# Mutating a minibinder against a bacterial YbaK domain protein

A phenylalanine on one of the target's strands was the landmark of this site, with lysines and arginines nearby. The target was a bacterial YbaK/aminoacyl-tRNA synthetase-associated domain-containing protein, and the binder was a 74-residue miniprotein. All structures, and all verdicts on whether binding rose, fell or held, came from computation rather than measurement.

Target sequence: MICEAGPVSDPTPDPSLLHPLVAAAVERLDVVADVVPCDPDAADTAVFCETYGYELDDSANTIVVVGKGADPVHAACVVLASAKLSVNSVVRKRLGTKKASFAPGDTTRELTDMEIGGVTALGLPADLPLWVDAAVMSRDRIILGGGNRSSKLVLAPAELLKVPGVEVVPDLAVPVD

Starting binder: SKYNPDEVLVGEIIHKDRLIRIYAVPVKKDLYGAAPKSPYLYNVEIEDLIDGDEEMFTLQDEDELIDFLKELLA

Predicted starting complex, target first:
């Protein structure tokens, strides 16, 4: 049985597990988080959540969006994996564009230096706006990527508020189902 | 389209002086990370043929696309 509903152990981050940019951000911002290895054979979200006692709906995706045009603009959006990003409304308005979309994988890699499937909210470039959906903040704990495909971070969503310039955005995503 | 090299033009409509192009974009795990819910998303490009103004809308599955087109072409 994993750590029942009691207090989570307080391990320090292990930099060898996280992407280097993520590890540096955790240290610099004094983020309190559990670092969890993500074995490819145990990458099933349901198995991961059952093993560590987390709800499937506590997984959060970090998604890079783009406003197309002569001078493209980008932002990173943190949303629950169970929610649908409000691209044509909230994102479009906040980017100030008539052409909002998901950033292609190559663009996301270039902007973040992170592996697709592991992109996360900590360790992003300072000039990339970071928006967190308000529903994310309602969770007790969230699961983020570790910047690579072999690690995850588990932390209270309030730890994301340590990122300079972060914004909590109402209705950045909407629930599906 | 020049916005995504993998996209495929699947529809083109002229309606009320607007050129509407519909692109299907394969959703690969490499684009969003794990577990995308739909195999495609759709970019709808709209050009106003009178003044050349352009917009683009992103629909995340076929149901969204169909609902969007019904409203757009009403």
């Amino acid at each position: 049985m994993i750590c029942e509903a009691g207090p989570v152990s307080d391990p320090t981050p292990d930099p060898s597990l996280l992407h280097p940019l993520v590890a540096a951000a955790v240290e610099r911002l004094d983020v309190v988080a559990d670092v969890v290895p993500c074995d490819p054979d145990a990458a099933d979200t349901a198995v991961f959540c059952e093993t560590y006692g987390y709800e499937l709906d506590d997984s959060a995706n970090t998604i890079v969006v783009v406003g197309k045009g002569a001078d493209p603009v980008h932002a990173a959006c943190v949303v629950l994996a169970s929610a649908k990003l409000s691209v044509n409304s909230v994102v479009r308005k906040r980017l100030g564009t008539k052409k909002a979309s998901f950033a292609p994988g190559d663009t996301t890699r270039e902007l973040t230096d992170m592996e697709i499937g592991g992109v996360t909210a900590l360790g992003l470039p300072a000039d990339l706006p970071l928006w967190v959906d308000a529903a994310v903040m309602s969770r007790d704990r969230i699961i983020l990527g570790g910047g690579n495909r072999s690690s995850k971070l588990v932390l209270a969503p309030a730890e994301l508020l340590k990122v300079p310039g972060v914004e909590v955005v109402p209705d950045l995503a909407v629930p599906v189902d | 389209s020049k916005y995504n090299p993998d996209e495929v033009l699947v529809g083109e409509i002229i309606h009320k002086d607007r050129l509407i192009r519909i692109y299907a974009v394969p959703v690969k795990k490499d684009l969003y990370g794990a577990a995308p819910k739909s195999p495609y998303l759709y970019n709808v490009e709209i050009e106003d043929l009178i003044d050349g103004d352009e917009e683009m809308f992103t629909l995340q599955d076929e149901d969204e696309l169909i609902d969007f087109l019904k409203e757009l072409l009403a």

The binder's Tyr32, Leu41, Thr58 and Gln60 initially surrounded that phenylalanine, Phe102, while its fourth strand ran alongside target residues 98–101. Each mutant was compared with its parent, the best design up to that point.

## Tyr3Asp, Met56Trp and Gln60Thr

With Tyr3Asp, Met56Trp and Gln60Thr engineered into the binder, the target was predicted to find it a far looser partner. Asp3 formed a salt bridge with the target's Lys68, where tyrosine had packed. However, Trp56 lacked methionine's backbone hydrogen bond to target Lys98, and Thr60 lost glutamine's contacts with target Leu85 and Phe102. The binder's Glu55 and Phe57 also left Arg92. The strand may have been unseated, though no single mutation could be blamed.

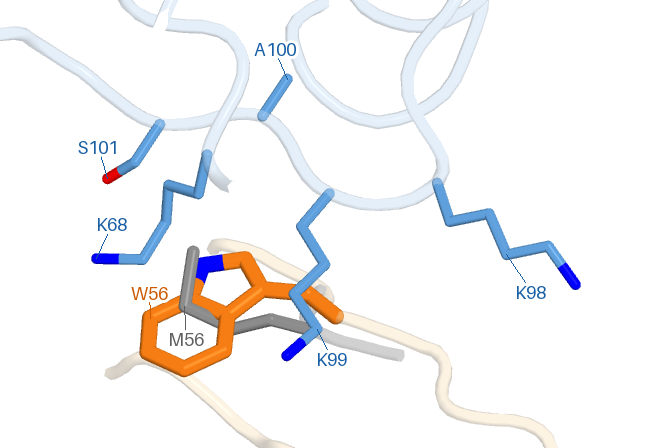
Met56Trp near target Lys68 and Lys98–Ser101, with the old side chain gray, the new one orange and target residues blue. Each close-up shows one of several predicted models, with close polar atoms joined by dashes; only those that persist from model to model count as bonds in the text.

## Asp30Glu

For the Asp30Glu mutant, predicted affinity improved. This loop residue traded its salt bridge with the target's Arg149 for packing against Ile116 and Gly117. Nearby, the binder's Leu31 reached Ile116, and its Ala35 gained a backbone hydrogen bond to target Ala81 and packing on Ala83. The extra methylene probably let the loop settle more closely. This mutant became the parent.

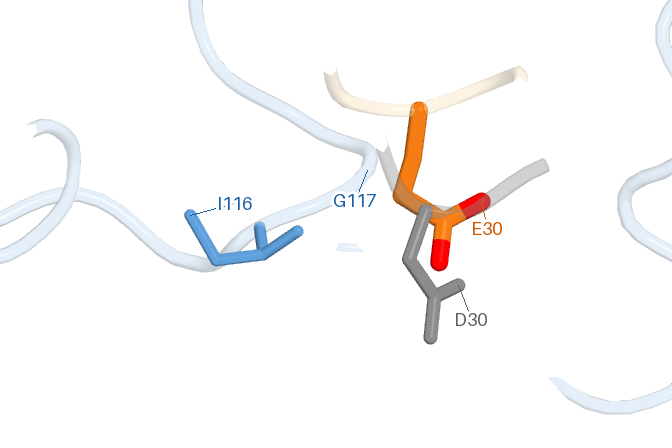
Asp30Glu beside target Ile116 and Gly117.

## Tyr3Met, Ala34Pro and Met56Val

The mutant combining Tyr3Met, Ala34Pro and Met56Val showed better predicted binding. Tyr3 had lain against the target's Val66, Lys68 and Pro104, whereas Met3 lay along Lys68 and Lys99–Ser101. Pro34 packed on target Ala81, which alanine had only grazed. Val56 gave up packing on Lys68 and Ser101 but added a backbone hydrogen bond to target Ala100.

Valine favors strands and proline stiffens loops, so either could have helped, but their effects were not separated from that of Met3. All three were carried forward.

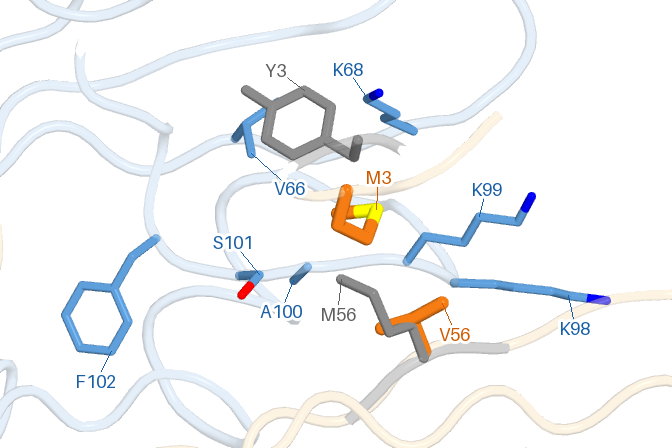
Met56Val and Tyr3Met near target Val66, Lys68 and Lys98–Phe102.

## Leu31Asn, Glu54Gln and Gln60Glu

The interaction made by the Leu31Asn, Glu54Gln and Gln60Glu mutant was computed to lose much of the parent's strength, and no reliable bound pose emerged. In the parent, Leu31 packed on the target's Gly105, Thr108 and Ile116, Glu54 paired with Lys99, and Gln60 hydrogen-bonded to the Leu85 backbone. The mutations removed a hydrophobic side chain, a negative charge and a hydrogen-bond donor, respectively, and any of these might have mattered.

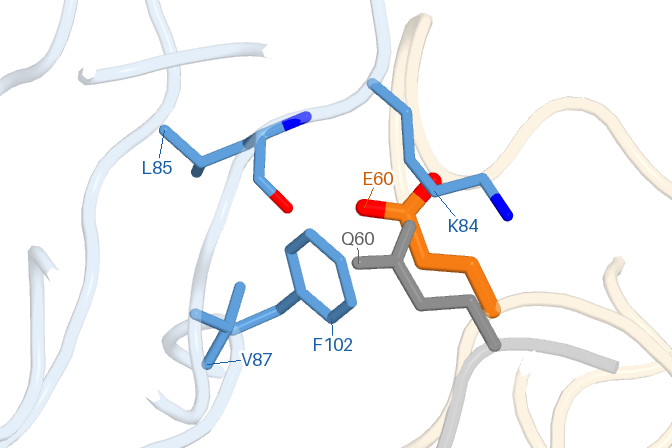
Gln60Glu near target Lys84, Leu85, Val87 and Phe102.

## Tyr32Lys

Given Tyr32Lys, the binder was expected to be a much looser partner for the target, and it could not be placed with confidence. Tyr32 had packed against the target's Phe102. A flexible, charged lysine was presumably a poor substitute for a flat ring at this hydrophobic spot.

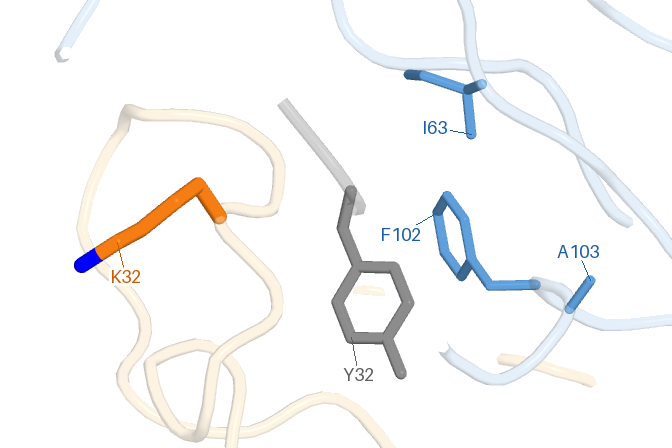
Tyr32Lys near target Ile63, Phe102 and Ala103.

## Glu30Asn

For Glu30Asn, modelled affinity declined sharply. Asn30 left the target's Ile116 and instead packed on Gly117, with a backbone hydrogen bond to it. The binder's Leu31 lost target Thr108, although its Asp61 gained a salt bridge with Lys84. Since both asparagine and aspartate fared worse than glutamate here, side-chain length seemed to matter, and charge may have too.

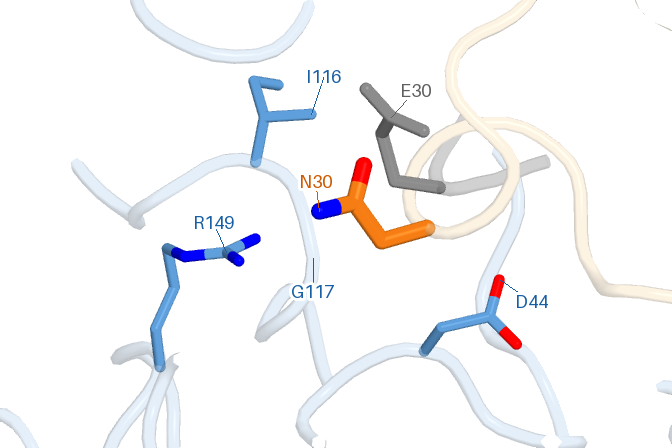
Glu30Asn among target Asp44, Ile116, Gly117 and Arg149.

## Gly33Asp, Asp61Glu and Glu64Arg

The Gly33Asp, Asp61Glu and Glu64Arg mutant showed far poorer predicted binding, with no dependable pose. The parent's Gly33 had only brushed the target's Asn61 and Ile63, and its Asp61 had only brushed Lys84, while Glu64 formed a salt bridge with that lysine. Arginine could have repelled Lys84, and aspartate could have crowded the loop at position 33. The causes could not be separated.

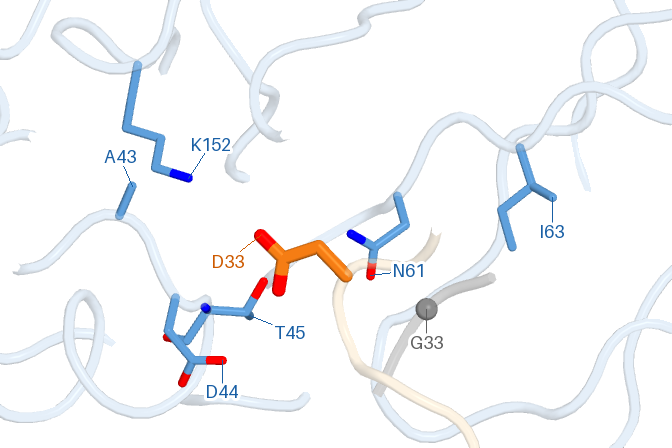
Gly33Asp near target Asp44, Thr45, Asn61 and Ile63.

## Asn4Phe

The Asn4Phe interaction was predicted to be much weaker than the parent's, and the complex could not be modelled reliably. Asn4, in the binder's N-terminal loop, had made only glancing contact with the target's Phe102 and Pro104. So little contact did not explain the loss, though a bulky ring may not have fitted.

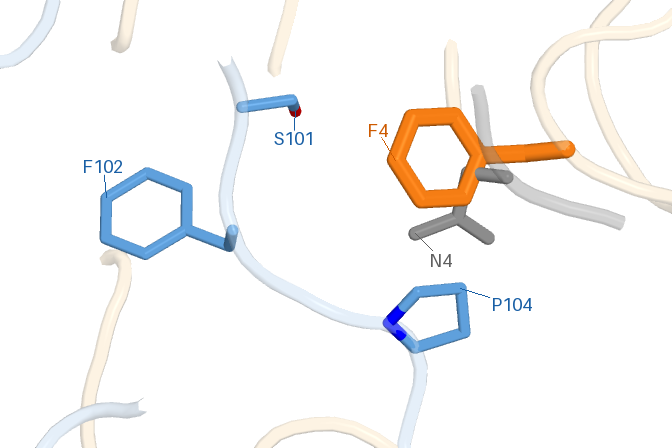
Asn4Phe near target Ser101, Phe102 and Pro104.

## Gly33Val

With Gly33Val in the binder, the target was predicted to hold it far more loosely. Valine packed on the target's Phe102, a contact glycine had lacked. However, the binder's Leu31 came away from Gly105 and Thr108, and its Val56 lost the backbone bond to Ala100. The loop probably needed glycine's small size or backbone freedom, which would also fit the earlier mutant containing Asp33.

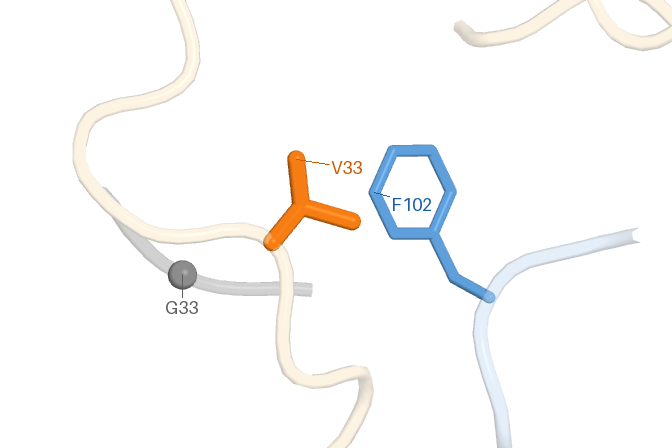
Gly33Val beside target Phe102.

## Glu64Thr

For Glu64Thr, computed affinity fell steeply, and no convincing pose was found. Glu64, in the binder's helix, had paired with the target's Lys84, and a short, neutral threonine could not supply that salt bridge. Together with the mutant containing Arg64, this suggested a need for an acid here, although threonine is also a poor helix former.

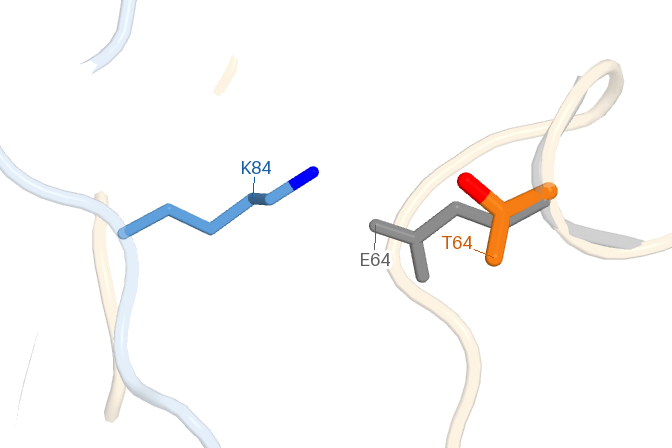
Glu64Thr near target Lys84.

## Phe57Val

The Phe57Val mutant showed poorer predicted binding. Phe57, on the binder's fourth strand, had covered the target's Asn88 and Arg92, but valine reached only Asn88. The neighboring Val56 also lost its backbone bonds to target Arg92 and Ala100. Aromatic rings pack well against arginine, and this one may have helped seat the strand.

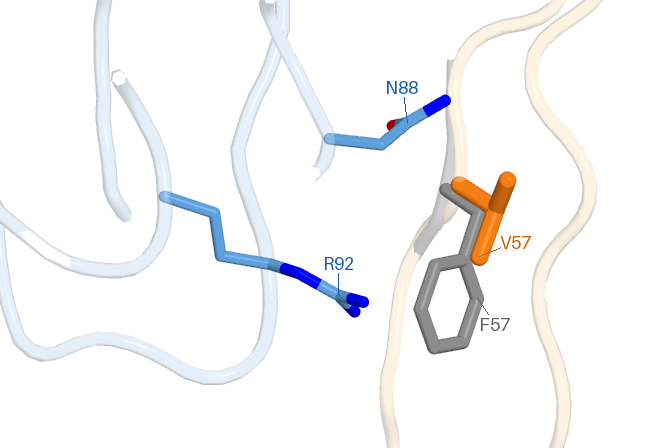
Phe57Val beside target Asn88 and Arg92.

## Pro36Leu

The Pro36Leu interaction was computed to gain strength over the parent's. Proline had made no consistent contact, and leucine only skimmed the target's Phe102, so the benefit was probably indirect. The binder's Glu30 moved from Ile116 to Gly117 and formed a salt bridge with Arg149, while its Ala35 reached target Val176. Removing proline may have relaxed the loop. Val56 lost its bond to target Ala100, which therefore seemed dispensable. This mutant became the parent.

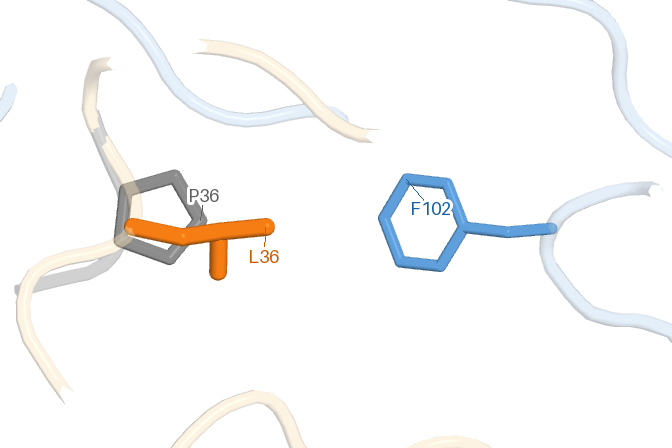
Pro36Leu near target Phe102.

## Glu55Trp

With Glu55Trp introduced, the target was expected to find the binder an essentially unchanged partner. Tryptophan kept this strand position's packing on the target's Lys98 but lost the salt bridge with Arg92, while the binder's Ala35 picked up Ser82. The bridge apparently contributed little or was compensated for. The parent was retained.

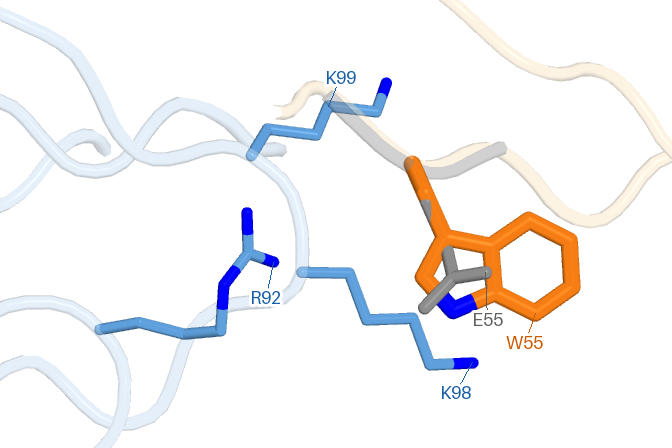
Glu55Trp near target Arg92, Lys98 and Lys99.

## Glu55Gln

For Glu55Gln, predicted affinity held about steady. Glutamine replaced the salt bridge to the target's Arg92 with a hydrogen bond and still packed on Lys98, as the binder's Asp53 now did too. A neutral side chain again seemed sufficient, and the mutation was not adopted.

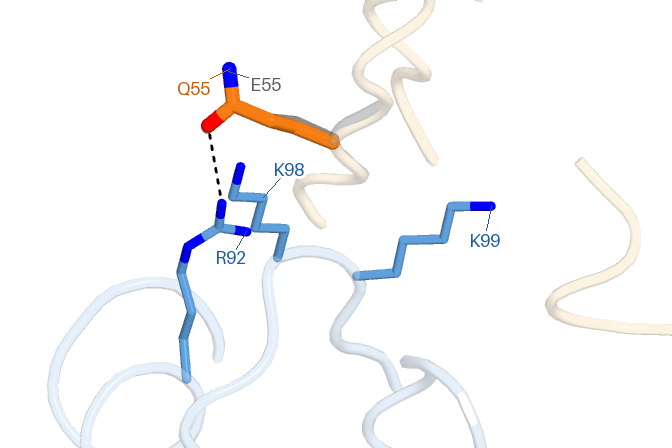
Glu55Gln near target Arg92, Lys98 and Lys99.

## Glu55Asp

The Glu55Asp mutant showed roughly unchanged binding in the model. The shorter acid kept both the salt bridge with the target's Arg92 and the packing on Lys98. Every residue tried at position 55 touched Lys98, and neither size nor charge appeared critical. The parent kept its glutamate.

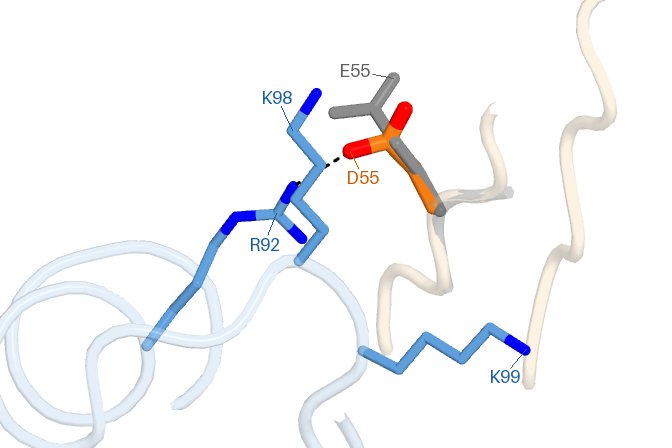
Glu55Asp near target Arg92, Lys98 and Lys99.

## The resulting binder

The best design carried Tyr3Met, Asp30Glu, Ala34Pro, Pro36Leu and Met56Val. It had a confidently modelled interface and was predicted to bind far better than the starting design.

Final binder: SKMNPDEVLVGEIIHKDRLIRIYAVPVKKELYGPALKSPYLYNVEIEDLIDGDEEVFTLQDEDELIDFLKELLA

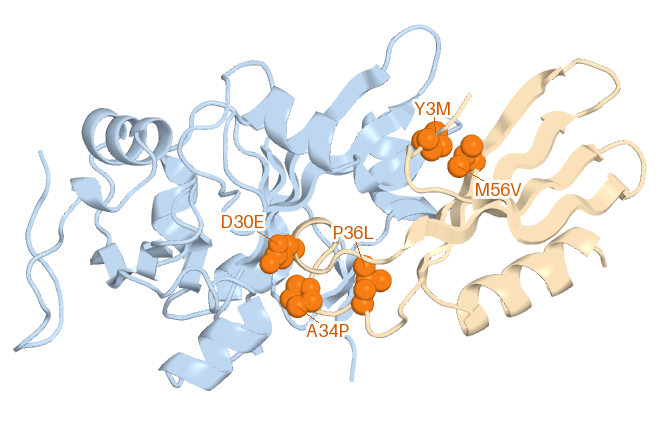
The final complex, with the target pale blue, the binder pale orange and side chains that differ from the start as orange spheres.

## What the predictions favored

The predictions favored hydrophobic cover for the target's Phe102, notably from the binder's Tyr32, and a binder strand paired with the target's backbone at Lys98. Along that strand, an aromatic residue at 57 suited target Asn88 and Arg92, while Thr58, never mutated, hydrogen-bonded to Asn88, Ala100 and Ser101. An acid at binder position 64 suited target Lys84, whereas position 55 tolerated acidic, neutral and aromatic side chains.

In the binder's loop, the models preferred the longer acid at 30, glycine at 33 and leucine over proline at 36. Met3, Pro34 and Val56 were supported only as a set. Leu31, Glu54 and Gln60 looked worth keeping, though they were changed only in combinations.

The changes to avoid were lysine at 32, bulk at 4 or 33, and shorter side chains at 30, 57 or 64. A new salt bridge or hydrophobic contact did not ensure better predicted binding when the surrounding loop or strand lost its fit.